# Mutating a minibinder against a Paenibacillus ABC transport protein

The target was a putative ABC transport system ATP-binding protein from Paenibacillus.

Target sequence: MTELMKAVNICKKYVPSSDSMELRPQSLSLEKEKIYVIKGKSGSGKSTLLNILGGIDRPTLGSVYYNGQSLYDLPDKEQSRIRNENFGFVFQSFNLIPEFTVKENIILPKYFNRYSNITPASISRMAEEMGIGSLLNRKVYQLSGGEQQRVAIARALITDPEILFADEPTGNLDSETSKVIVNLLTRTVTSRRATLVVVTHEEKLIDCEHTDLTISDGKIKVEDRDNGVSGI

Starting binder: GLSEEEELEIVNIWARILKKIIKADEEGASEEIMDYFYDLIDIYIKKVIRLENKENEEIQIAKMIFLMYFSTE

Modelled complex:
Amino acid sequence: MTELMKAVNICKKYVPSSDSMELRPQSLSLEKEKIYVIKGKSGSGKSTLLNILGGIDRPTLGSVYYNGQSLYDLPDKEQSRIRNENFGFVFQSFNLIPEFTVKENIILPKYFNRYSNITPASISRMAEEMGIGSLLNRKVYQLSGGEQQRVAIARALITDPEILFADEPTGNLDSETSKVIVNLLTRTVTSRRATLVVVTHEEKLIDCEHTDLTISDGKIKVEDRDNGVSGI
Amino acid sequence: GLSEEEELEIVNIWARILKKIIKADEEGASEEIMDYFYDLIDIYIKKVIRLENKENEEIQIAKMIFLMYFSTE
Repeated sequence: MTELMKAVNICKKYVPSSDSMELRPQSLSLEKEKIYVIKGKSGSGKSTLLNILGGIDRPTLGSVYYNGQSLYDLPDKEQSRIRNENFGFVFQSFNLIPEFTVKENIILPKYFNRYSNITPASISRMAEEMGIGSLLNRKVYQLSGGEQQRVAIARALITDPEILFADEPTGNLDSETSKVIVNLLTRTVTSRRATLVVVTHEEKLIDCEHTDLTISDGKIKVEDRDNGVSGI
Repeated sequence: GLSEEEELEIVNIWARILKKIIKADEEGASEEIMDYFYDLIDIYIKKVIRLENKENEEIQIAKMIFLMYFSTE
């Protein structure tokens, strides 16, 4: 398996005068076509780590490499192109524009990257795959949480990204809906041969093959260097 | 500092311009017309990114969408 992303000695401190860091110095590597689950409590640094890996929150120190390129050292327009075309994002609070329709929310990446090849056919296909085809012209504020998350997943996947970042993707959903959304997320990522990084506080969120990482007090615990090499 | 009402107006203008872009593209507008709309929305994207209100959900949604997909320079 080929390395997709590498973080080298990254840390984050939002308040320079504070004695605490939101993320303490650490390194990690992510491989292509893998599913990673980063577990931690609220305030553990999991969202900060995900945002740094996702190219939306620059680390205080250290570097993030994407396919060998130092992401935050690229020109700003190239960083945004990578985020738009190669990264997908799914959040607990959906981050949909409430007054926009389902279709309008899904196609947003097209209009932030003027060279995107999102077509009416690809929109219809994605909507059918997500089970929201009948909702395309509905305003998103009219939707259930599960329906809104399906719209957010569609938006994240419409560009055919290489990696999907999911921050508590089921945190606002009931247990039955959560199960459906997790299965949808993991199945579609796997069929598209993408990498998935999920941050969550929930135990046993994902049933398929994945790598577990634990973050506590702003640092990933180094308990097993091979991450599940031994089943004993 | 801007009031929350002024901040929401910036977000609403941005959203309105984006809807116009979507509609113009669907109608097959010329490159010149599309360039005009993109120049206009650029102004508001930069304004939205810099809004400091951390409590209003609509403002935070707009900022996160821009951080995910758009150049800040």

All structures and binding effects described here were computed, not measured.

## Helix 1 and the target's F100

The first design, L18D, replaced a binder leucine that rested against target F100 and L108. Following this mutation, the predicted complex was far less stable. No reliable binding pose emerged, probably because burying a charge against these greasy residues is costly.

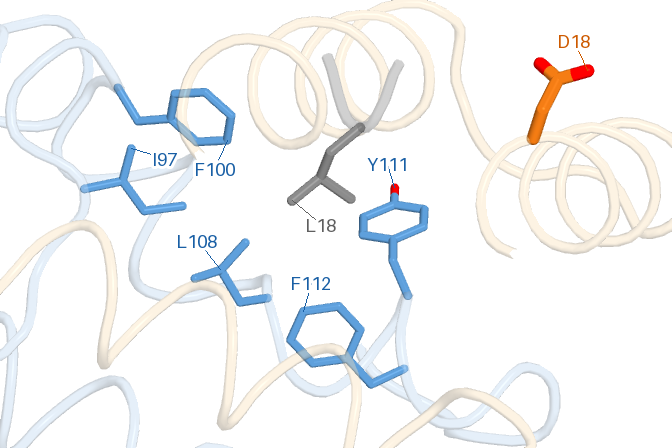
L18D overlaid on the earlier pose, with the old side chain gray, the new one orange, and target I97, F100, L108, Y111 and F112 blue. Only one of the repeated predictions is pictured each time, with dashes for its possible hydrogen bonds; some don't hold up in repeat predictions, and the text doesn't count them.

K19F changed a lysine that touched target F100 and formed a salt bridge with E104. The result was a looser predicted binder than the start. Phenylalanine touched both residues but could not pair with the charge, and a new bridge from binder K23 to E104 apparently did not compensate.

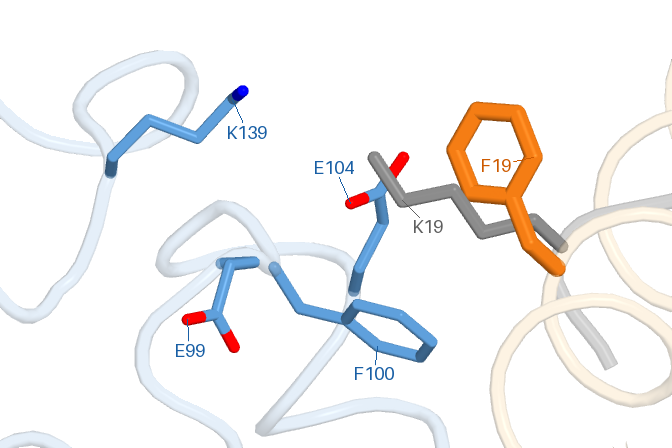
K19F beside target E99, F100, E104 and K139.

## Helix 3 and the tail

L67Y altered a helix 3 residue whose backbone hydrogen-bonded to target R83. Predicted binding stayed about level. Tyrosine added contact with target I56 and kept the backbone bond, which presumably depended little on the side chain.

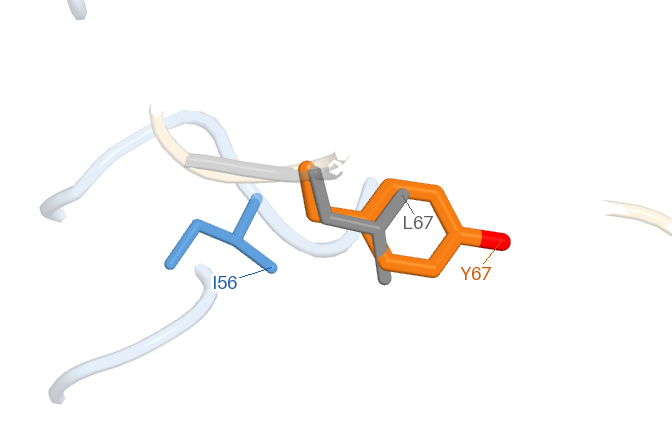
L67Y beside target I56.

I61M swapped an isoleucine lying against target N95. It likely left modelled complex formation unaffected. Methionine met the same residue, suggesting that either hydrophobic chain could serve.

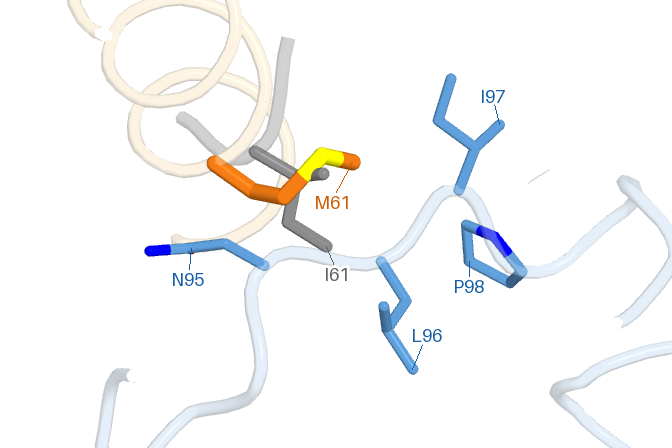
I61M near target N95, L96, I97 and P98.

F70V shrank a residue in the tail after helix 3, where the backbone also bonded to target R83. With it, the predicted complex was more stable. Valine kept that bond and settled against target F112, perhaps fitting where the ring was too bulky. F70V was carried forward.

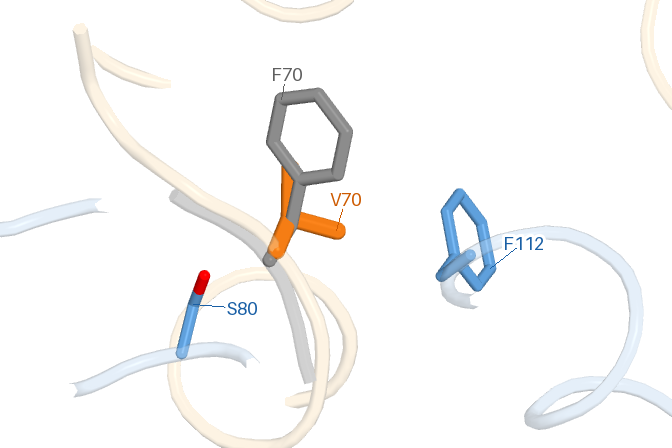
F70V with target S80 and F112.

E73Q neutralized the binder's terminal glutamate, which made a backbone hydrogen bond with target D76 despite their like charges. This binder was predicted to be about as tight as the best design so far. Glutamine had no lasting target contact, so lost interactions may have offset any relief from repulsion.

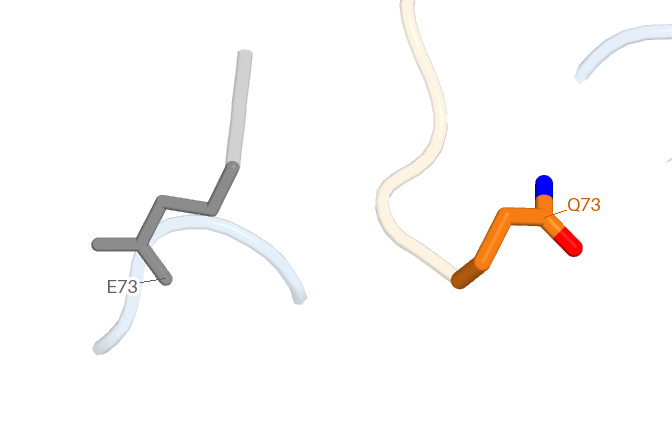
E73Q, with the old binder overlaid on the new pose.

M64R put a charge where methionine had touched target F91 and N95. Computed binding held roughly steady. Arginine kept only the N95 contact, and binder Y69 lost a hydrogen bond to target R155. The contacts did not explain why these losses were tolerated.

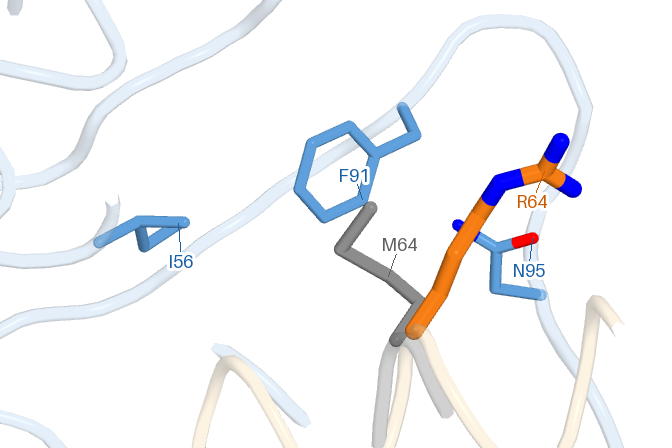
M64R among target I56, F91 and N95.

## Across the helices

I22Y/E31D changed a helix 1 isoleucine lying against target E104 and Y111, and a helix 2 glutamate that grazed R114. The pair likely disfavored complex formation in the model. Tyrosine added contacts with target F100, I107 and the E104 backbone, while aspartate made none that persisted. Crowding by the ring was possible, but neither mutation was tested alone.

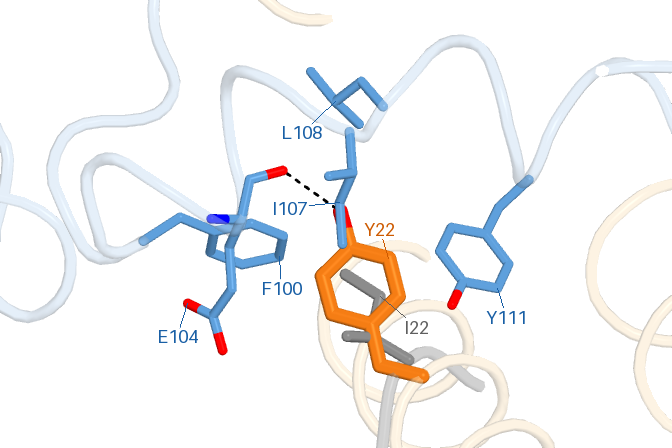
I22Y with target F100, E104, I107, L108 and Y111.

K19D/M64Y replaced both the lysine bridging to target E104 and the methionine beside F91 and N95. Following these mutations, the predicted complex was far less stable, with no dependable pose. Aspartate may have repelled E104, although this design could not separate the two effects.

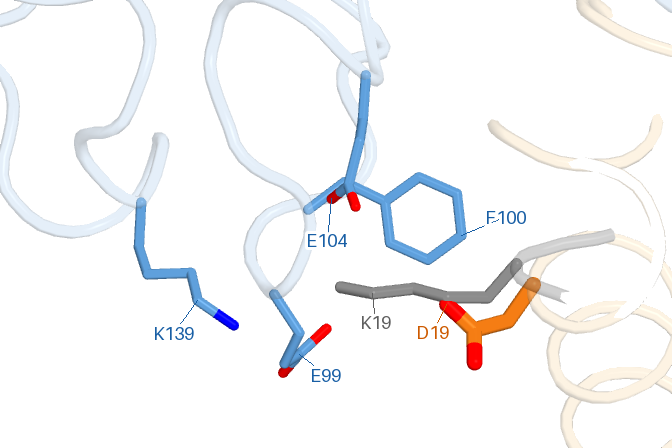
K19D near target E99, F100, E104 and K139.

Y38M/L67R removed a helix 2 tyrosine that touched target Y111 and R114 and bonded to the Y111 backbone, along with the leucine by I56. The resulting binder was predicted to roughly match the best design so far. Methionine only brushed Y111, while arginine hydrogen-bonded to the I56 backbone, so a loss and a gain may have cancelled.

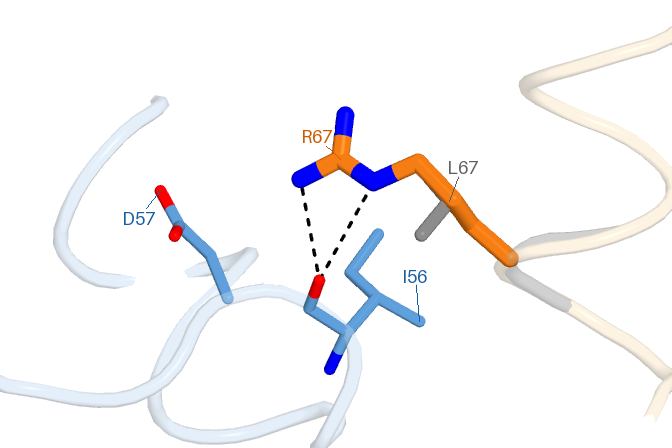
L67R beside target I56 and D57.

A15I enlarged a helix 1 alanine facing target F100. Predicted binding stayed about level. Isoleucine also reached target I97, while binder W14 moved from I97 to F112, suggesting that the packing was merely redistributed.

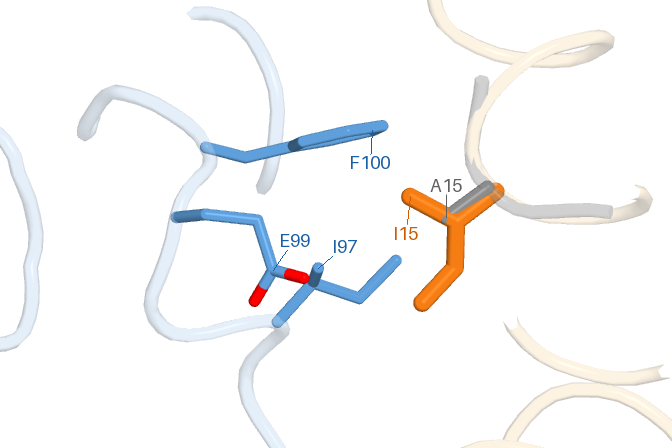
A15I with target I97, E99 and F100.

M64Y, now alone, replaced the methionine against target F91 and N95. It likely disfavored modelled complex formation. Tyrosine kept both neighbors, but its rigid ring may have fitted less well than flexible methionine or arginine. The penalty was smaller than for K19D/M64Y, implying that K19D had done additional harm.

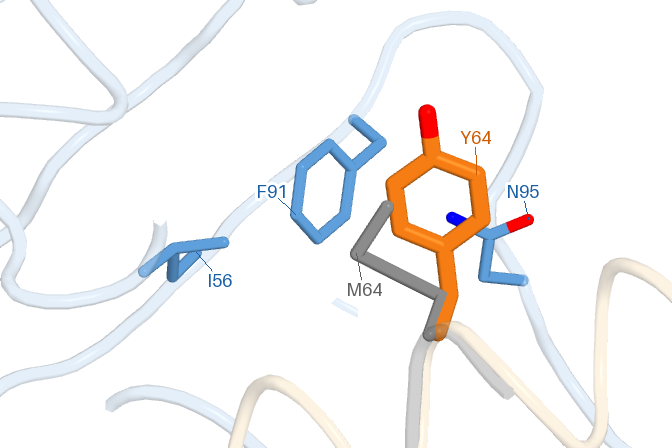
M64Y among target I56, F91 and N95.

D25Y replaced a helix 1 aspartate that formed a salt bridge with target K110 and a hydrogen bond with Y111. Afterward, the computed complex was far less stable. Tyrosine touched both and hydrogen-bonded to K110, but the charge pair and the Y111 bond were gone, probably explaining the drop. Binder I22 also lost contact with target E104.

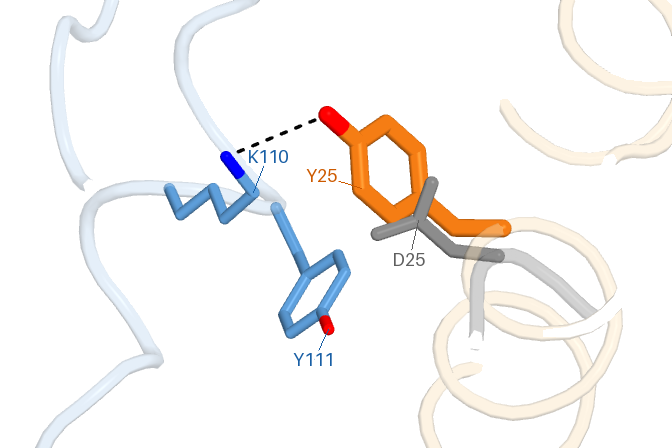
D25Y beside target K110 and Y111.

## The tail and the target's Y111 and F112

V70A trimmed the valine that touched target F112 and bonded through its backbone to R83. This gave a tighter predicted binder than the best design so far, and it was carried forward. Alanine preserved both interactions, while binder L18 regained target L108 and binder Y38 lost its bond to Y111. The trend from phenylalanine through valine to alanine suggested a cramped site.

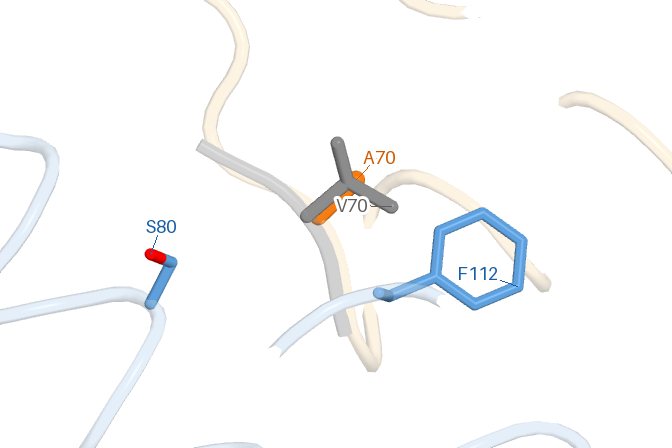
V70A with target S80 and F112.

E73D shortened the glutamate next to target D76. Expected binding was about unchanged. Aspartate retained both the backbone bond and the nearby like charge, probably leaving the balance much as before.

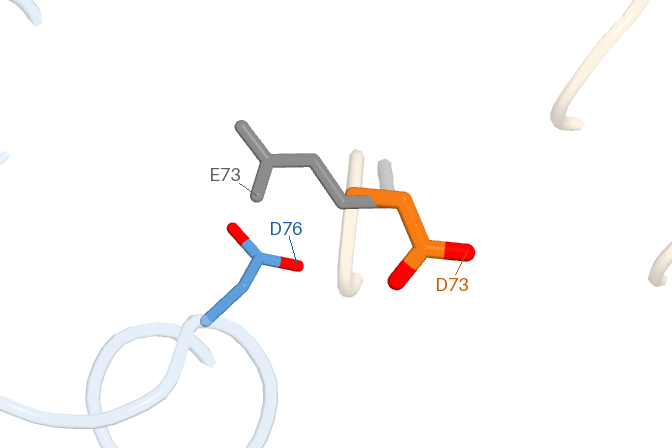
E73D beside target D76.

I21A/I45S cut back two isoleucines, one on helix 1 against target Y111 and one on helix 2 against F112. Together they likely favored complex formation in the model, and both were kept. The smaller residues only skimmed those partners, while binder W14 gained contact with F112 and binder K19 bonded to the target's E99 backbone. Some packing by binder L18 and F66 was lost. Less bulk may have let the helices reseat, though neither mutation could be credited alone.

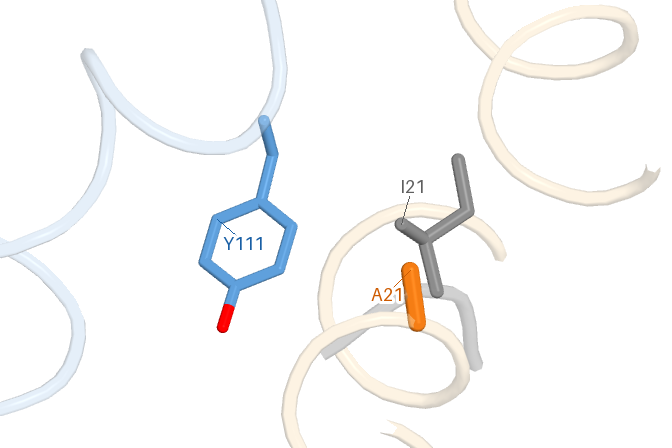
I21A beside target Y111.

## The whole interface

The best design overall carried I21A/I45S/F70A and was predicted to bind far better than the start, with a confidently modelled interface.

Its sequence: GLSEEEELEIVNIWARILKKAIKADEEGASEEIMDYFYDLIDIYSKKVIRLENKENEEIQIAKMIFLMYASTE

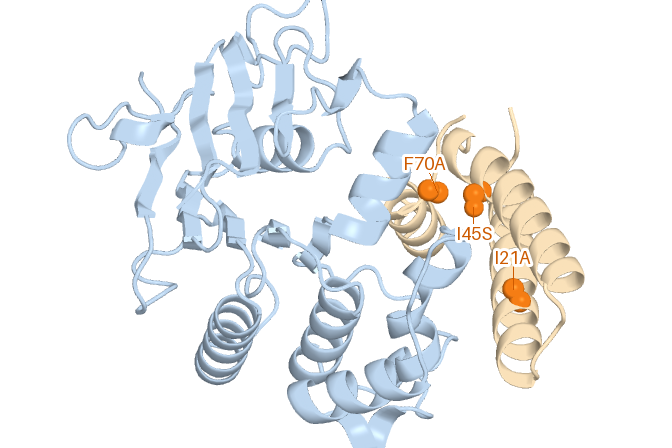
The final complex, with the target pale blue, the binder pale orange and side chains that differ from the start as orange spheres.

The predictions favored a binder with matched charges beside a hydrophobic center. Binder D25 paired with target K110, and binder K19 with target E104, while hydrophobic L18 lay against the target's F100. Binder W14, I65, M68 and Y69 covered more of the greasy surface, and E26, D35 and D39 made further salt bridges, though none of these was varied.

The models also preferred a small side chain at binder position 70, a flexible one at 64, and smaller residues at 21 and 45 taken together. Positions 15, 61, 67 and 73 tolerated the substitutions tried, as did 38 alongside L67R. The changes to avoid, by these predictions, were an acid at 18 or 19 and an aromatic ring at 19, 25, 64 or possibly 22, even where the ring kept or added contacts.